# Mutating a minibinder against a bacterial acyl-CoA thioesterase

The starting design is a 70-residue minibinder that lays its first strand alongside a strand of the target, a bacterial acyl-CoA thioesterase, and rests its helix on the neighboring surface.

Target sequence: MGKTFKTELQVRSYELDFYGHVNNAIYLNYLEYARGNYLEQVGFSFKGLIKQDVYLLVARVEMDYKAPAHMSDWLEIEGFIEKFGTKSLVFRQIIRNRTSAELVLDARSTLVFVNGKRKTIPIPDNFKEKFL

Starting binder sequence: GERLGVRVTIEQFENPEGKIDARLKIKVYPAGASPDEPDLLDSYDFSGFENFDSLKYALRFIFFFIFFFR

Predicted complex (target, then binder):
Amino acid sequence: MGKTFKTELQVRSYELDFYGHVNNAIYLNYLEYARGNYLEQVGFSFKGLIKQDVYLLVARVEMDYKAPAHMSDWLEIEGFIEKFGTKSLVFRQIIRNRTSAELVLDARSTLVFVNGKRKTIPIPDNFKEKFL
Amino acid sequence: GERLGVRVTIEQFENPEGKIDARLKIKVYPAGASPDEPDLLDSYDFSGFENFDSLKYALRFIFFFIFFFR
Repeated sequence: MGKTFKTELQVRSYELDFYGHVNNAIYLNYLEYARGNYLEQVGFSFKGLIKQDVYLLVARVEMDYKAPAHMSDWLEIEGFIEKFGTKSLVFRQIIRNRTSAELVLDARSTLVFVNGKRKTIPIPDNFKEKFL
Repeated sequence: GERLGVRVTIEQFENPEGKIDARLKIKVYPAGASPDEPDLLDSYDFSGFENFDSLKYALRFIFFFIFFFR
């Protein structure tokens, strides 16, 4: 298991559904935001990767919904790379509610590395080193 | 109250016609059960989305009861 990363956010009113829970699709936005934040924590960014003709495509997301979240809850999004392939990786991301102390969501996202012509490429070694 | 477990799986892939296809699967199962077990309460499979963005948009309107209510 490589390095573990954390980021936090507070639920906003416009992210809620009719029942006052975070809309189920909004969790995808949270996971994406957190991954961008993790890259920045190790000195990478999506912009920097694109400059090197490196793109990350989401091939699969699997989300296990455990508990709802509500307006003004503080969510902690912990993430780590669970598995490295040659050209892909699996990010495991776990969302915990710091306000209610509940596990909210457990997710696995499969990302594939491609170049600007959408051809698969190996994970760059300097990327791998930053997440080990 | 009894909570339900919900697993949402989103994939995108190249279909046999050479086009990108995105698929959304939803599994609903009893609290305490595993989504990998055969004891499903409901299962939904939606395909034909052009990409993740259109699927995300549709997911905003697919209400599944994430009971953790109460």

Binder V6, V8, I10 and Q12 form backbone hydrogen bonds with target Y65, M63, V61 and A59, respectively. Salt bridges link binder R3 to target E102, binder R7 to target E62 and D64, and binder E11 to target R60. The binder's helix contributes F52, K56, L59 and its own R60.

All structures and binding effects here are computed rather than measured, and may be mistaken. Each variant mutates the reference, meaning the best binder so far, initially the starting design.

## 1. V8->A and S47->D

Is predicted binding preserved with V8->A and S47->D?

Yes, essentially, and the reference stays. In the binder's first strand, alanine keeps the backbone bond to target M63 but loses valine's packing against M63 and Y65, suggesting that this bulk is dispensable. Binder position 47, in the third strand, has no lasting target contact either way.

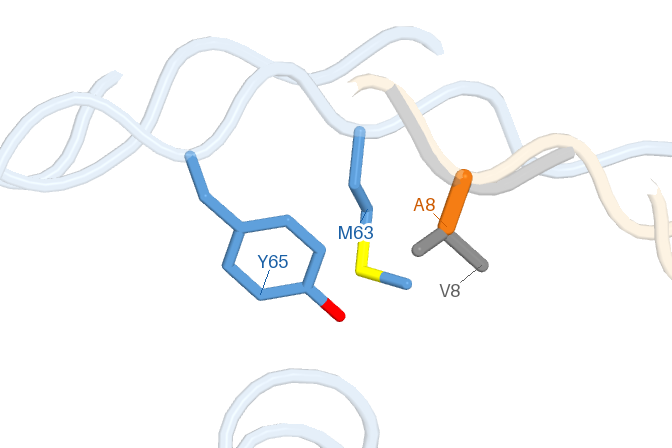
V8->A beside target M63 and Y65, with the old side chain gray, the new one orange and target residues blue. In every panel, a dashed line is a polar contact in that particular model; the discussion ignores those that don't recur across predictions.

## 2. K56->W, I66->W and F68->D

Is the variant with K56->W, I66->W and F68->D predicted to bind more strongly than the reference?

No, it is equivalent. Binder K56 lies against target L28 and hydrogen-bonds to N29. Tryptophan touches both, plus target A25, and bonds to the A25 backbone instead, perhaps an even trade. The other mutated helix positions stay off the interface.

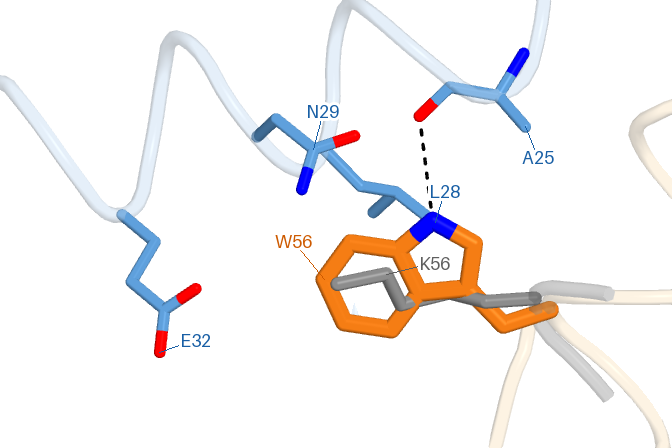
K56->W with target A25, L28, N29 and E32.

## 3. A31->E and S43->V

Do A31->E and S43->V leave modelled binding better or worse?

Neither; it looks about equal. Binder position 31 is in a loop and 43 in the third strand, and neither engages the target before or after.

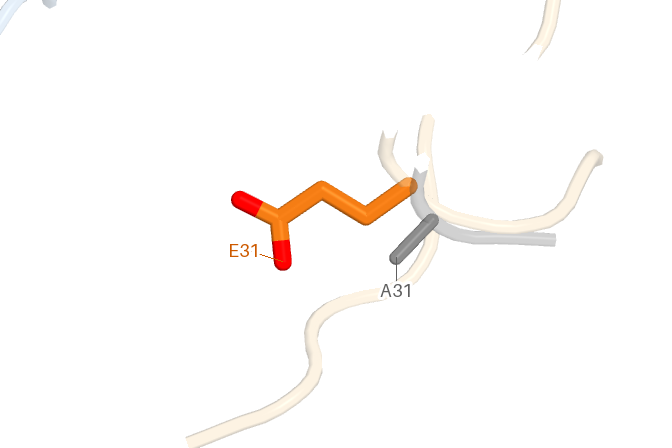
A31->E, with no target residue near enough to draw.

## 4. R3->K and F64->L

Is binding expected to survive R3->K and F64->L?

Yes, essentially unchanged. The binder's loop loses its salt bridge to target E102. On the helix, phenylalanine only grazes target N24, whereas leucine settles against target Y19. These changes may cancel, or both may be minor.

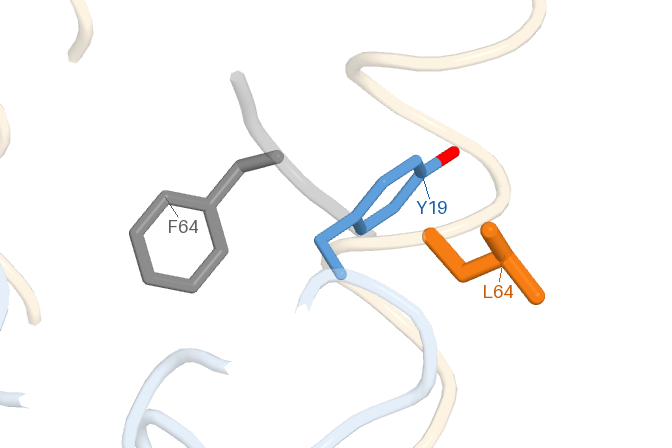
F64->L near target Y19, with the old binder overlaid on the new pose.

## 5. F52->Y and I66->V

Do F52->Y and I66->V make a stronger predicted binder?

No, an equivalent one. Either ring at binder position 52 rests on target V58, so the added hydroxyl seems to matter little. Further along the helix, position 66 still has no stable partner on the target.

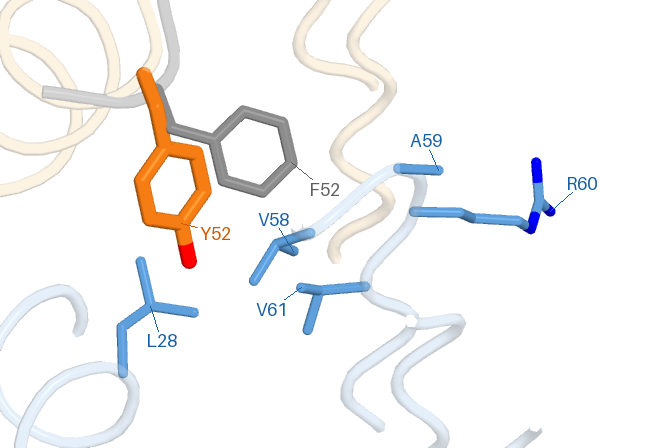
F52->Y with target L28, V58, A59, R60 and V61.

## 6. E11->A and F63->Y

Is computed binding better or worse with E11->A and F63->Y?

Neither. Alanine still touches target R60 but cannot keep the salt bridge. On the binder's helix, position 63 goes from no consistent contact to leaning on target Y19, and binder F67 meets target Y65. This aromatic packing may offset the lost charge pair.

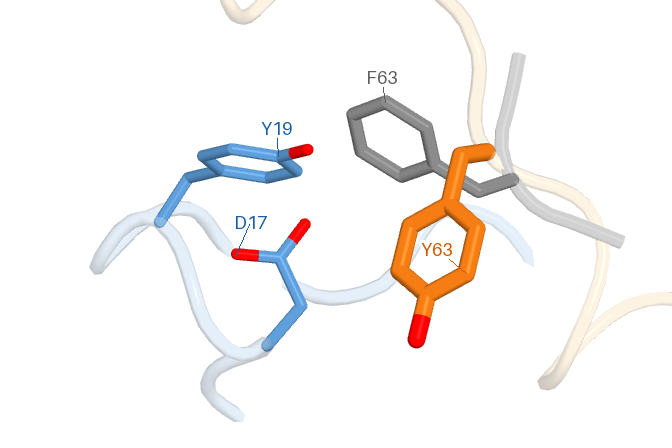
F63->Y with target D17 and Y19.

## 7. V8->M and I66->K

Does predicted binding hold with V8->M and I66->K?

Yes, at about the same level. Flexible methionine reproduces valine's backbone bond to target M63 and its packing against M63 and Y65. Binder position 66 remains uninvolved as lysine.

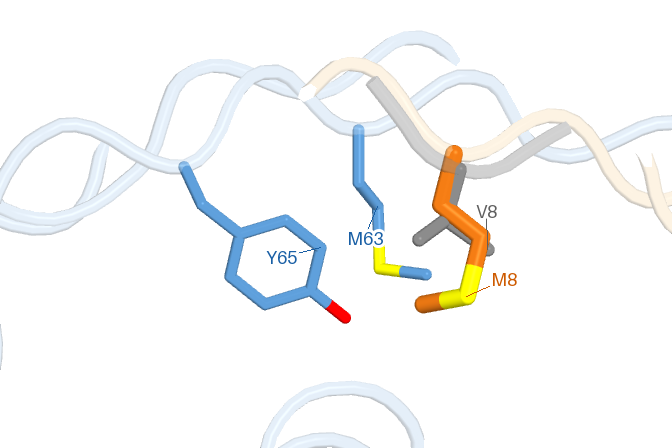
V8->M with target M63 and Y65.

## 8. R3->Q and E11->K

Is the variant with R3->Q and E11->K expected to bind more strongly?

No, about equally. Glutamine drops the salt bridge to target E102, while lysine, still touching target R60, replaces a salt bridge with neighboring positive charges. The contacts do not explain why this is tolerated.

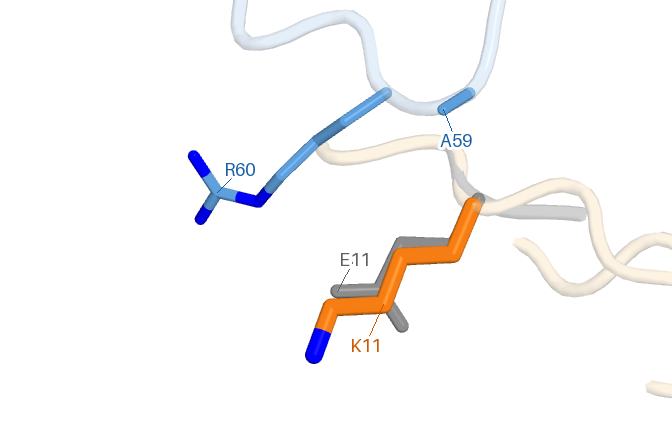
E11->K with target A59 and R60.

## 9. V8->P and E11->Y

Do V8->P and E11->Y leave predicted binding better or worse?

Far worse, and both are discarded. In the reference, these strand positions bond to target M63 and R60, but the variant cannot be placed reliably on the target. Proline lacks the backbone amide hydrogen used in strand pairing, making it the likelier cause, though tyrosine's effect is not separated.

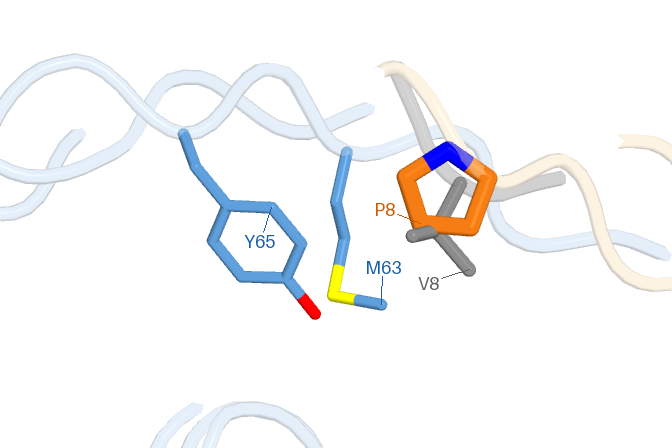
V8->P with target M63 and Y65.

## 10. R3->K and E11->K

Is modelled binding preserved with R3->K and E11->K?

Yes, essentially. The salt bridges to target E102 and R60 disappear again, and binder K11 lies against the like-charged target R60. Neither bridge appears essential in the starting design.

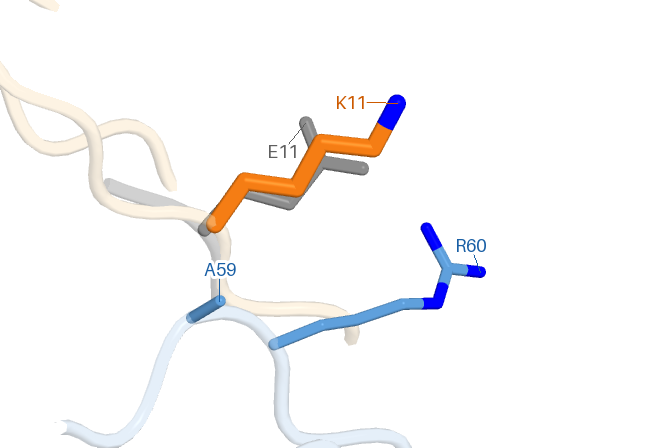
E11->K beside target A59 and R60.

## 11. R60->K and I62->P

Do R60->K and I62->P strengthen computed binding?

No, it is equivalent, so the starting design remains the reference. Binder R60 touches target A25 and bonds through its backbone to target N23; lysine simply rests against N23. Binder position 62 stays off the interface, while binder R3 and P35 gain contact with target A67 and D64, respectively. Proline usually strains a helix, and its tolerance here is unexplained.

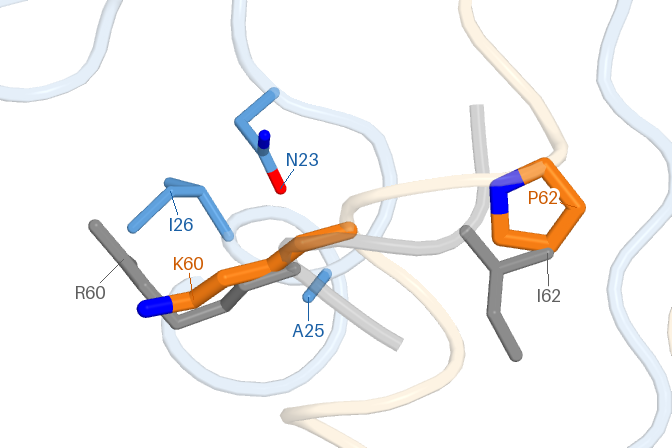
R60->K and I62->P with target N23, A25 and I26.

## 12. V8->A, F52->Y and F64->E

Is predicted binding better or worse with V8->A, F52->Y and F64->E?

Better, and this variant becomes the reference. Binder A8 keeps the backbone bond to target M63 and contact with Y65, while binder Y52 stays on target V58. Where binder F64 merely brushes target N24, glutamate lies against target D17 and hydrogen-bonds to N23. Elsewhere, binder R3 reaches target A67, and binder R60 leaves target A25.

The first two mutations also occur in neutral variants, so glutamate's fit to this polar patch is a plausible explanation, but no variant isolates it.

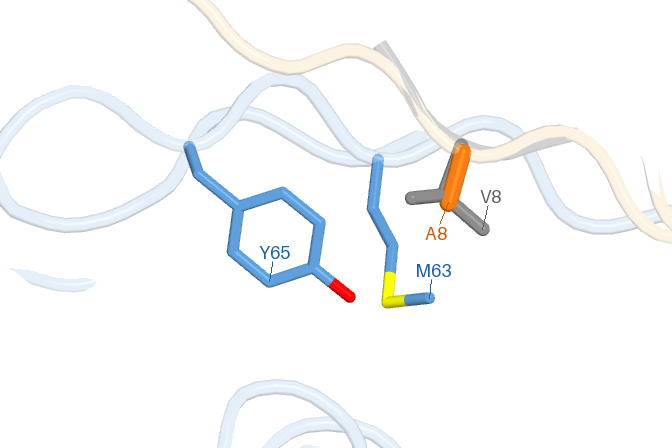
V8->A with target M63 and Y65.

## 13. R3->H and F63->V

Is binding expected to be preserved with R3->H and F63->V?

No, it is reduced, and the reference stays. Histidine loses arginine's salt bridge to target E102 and its contacts with A67 and P68. Binder F63 now lies across target N24, A25 and Y65, but the smaller valine reaches only N24. Binder K56 also loses a salt bridge to target E32, and binder E64 its bond to target N23. Earlier tolerance at binder position 3 points toward the missing ring, although either mutation could contribute.

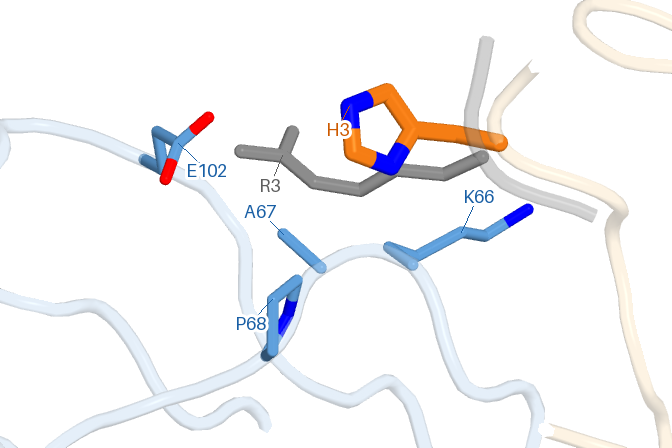
R3->H with target K66, A67, P68 and E102.

## 14. G5->E and I20->L

Is the variant with G5->E and I20->L a stronger predicted binder?

Yes, stronger, and both mutations carry forward. In the first strand, glutamate packs against target K66 and pairs with its charge, where glycine offers no lasting contact. In the second, leucine sits against target R118, which isoleucine only skims. Either gain could explain the result. Binder R60 also bonds to the backbone of target L16, while binder R3 and E11 lose packing with target A67 and R60, respectively.

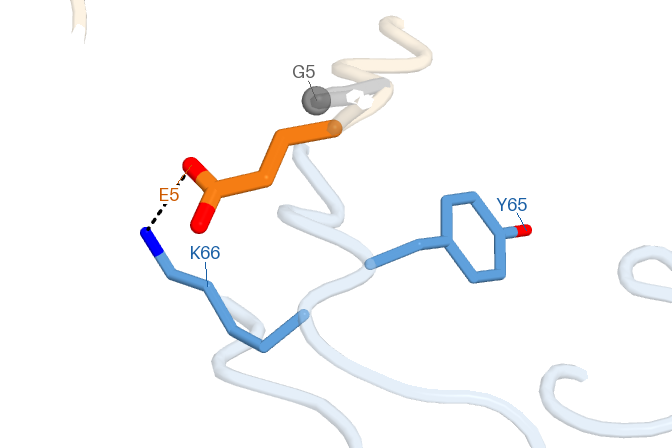
G5->E with target Y65 and K66.

## 15. Y52->V and F63->H

Do Y52->V and F63->H leave modelled binding better or worse?

Far worse, so neither is kept. Valine loses tyrosine's contact with target V58. Histidine trades phenylalanine's packing against target N24, A25 and Y65 for glancing contact with D17, H21 and N24. Binder K56 and R60 lose their bonds to target E32 and L16, and new packing by binder T9, E11 and K56 evidently fails to compensate. Large hydrophobic rings probably seat the helix, though the mutations' separate effects are unknown.

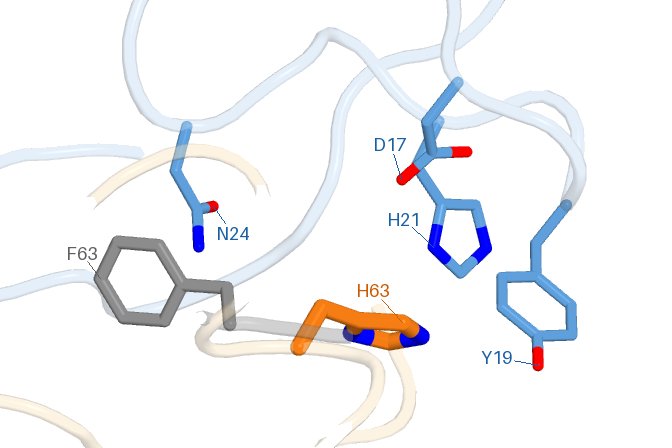
F63->H with target D17, Y19, H21 and N24, with the old binder overlaid on the new pose.

## 16. V6->E and L24->A

Is predicted binding preserved with V6->E and L24->A?

Preserved and improved, making this the reference. Glutamate keeps valine's backbone bond and packing with target Y65, and its longer, polar side chain adds a hydrogen bond to target N24. Binder position 24, in the second strand, is off the interface throughout. Binder A8 and R60 gain packing with target Y65 and I26, and binder E64 bonds to the backbone of target F18. Meanwhile, binder L59 leaves target A25, and binder R60 releases target L16. The new hydrogen bonds may help, but alanine could also act indirectly.

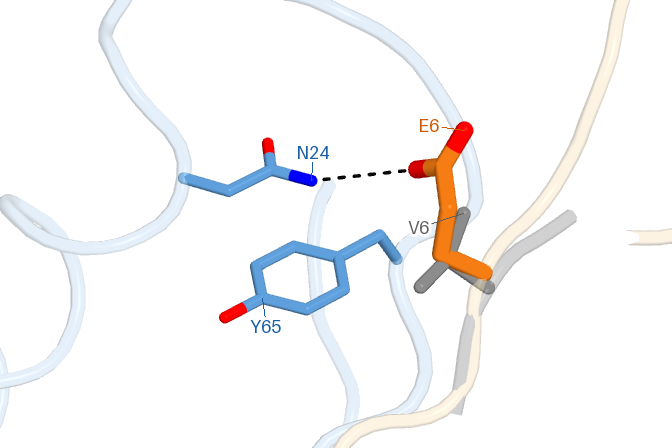
V6->E with target N24 and Y65.

## What this target wants

The best design carries G5->E, V6->E, V8->A, I20->L, L24->A, F52->Y and F64->E. It is predicted to bind far better than the start, with a confidently modelled interface.

Final binder sequence: GERLEERATIEQFENPEGKLDARAKIKVYPAGASPDEPDLLDSYDFSGFENYDSLKYALRFIFEFIFFFR

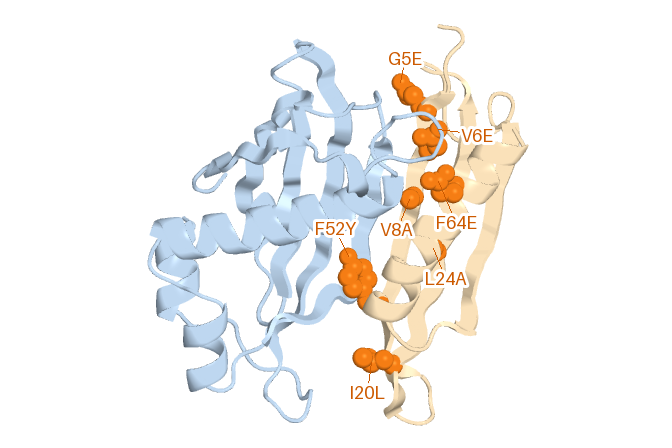
The final complex, with the target pale blue, the binder pale orange and side chains that differ from the start as orange spheres.

The predictions favor a binder strand paired with the target through positions 6, 8, 10 and 12, with hydrophobic I10 against target L28. Binder position 8 accepts alanine, valine or methionine. Favored combinations place glutamates at binder position 5 for target K66, at 6 for target N24, and at 64 for the target loop around F18, despite the like-charged D17 nearby. They also set binder L20 against target R118.

On the binder's helix, they favor phenylalanine or tyrosine at 52 for target V58, and phenylalanine at 63 for target N24, A25 and Y65. The starting salt bridges from binder positions 3 and 11 appear replaceable. The predictions argue against proline in the pairing strand and against shrinking the aromatic side chains at 52 and 63, though all these lessons are inferred from mutations made in combination.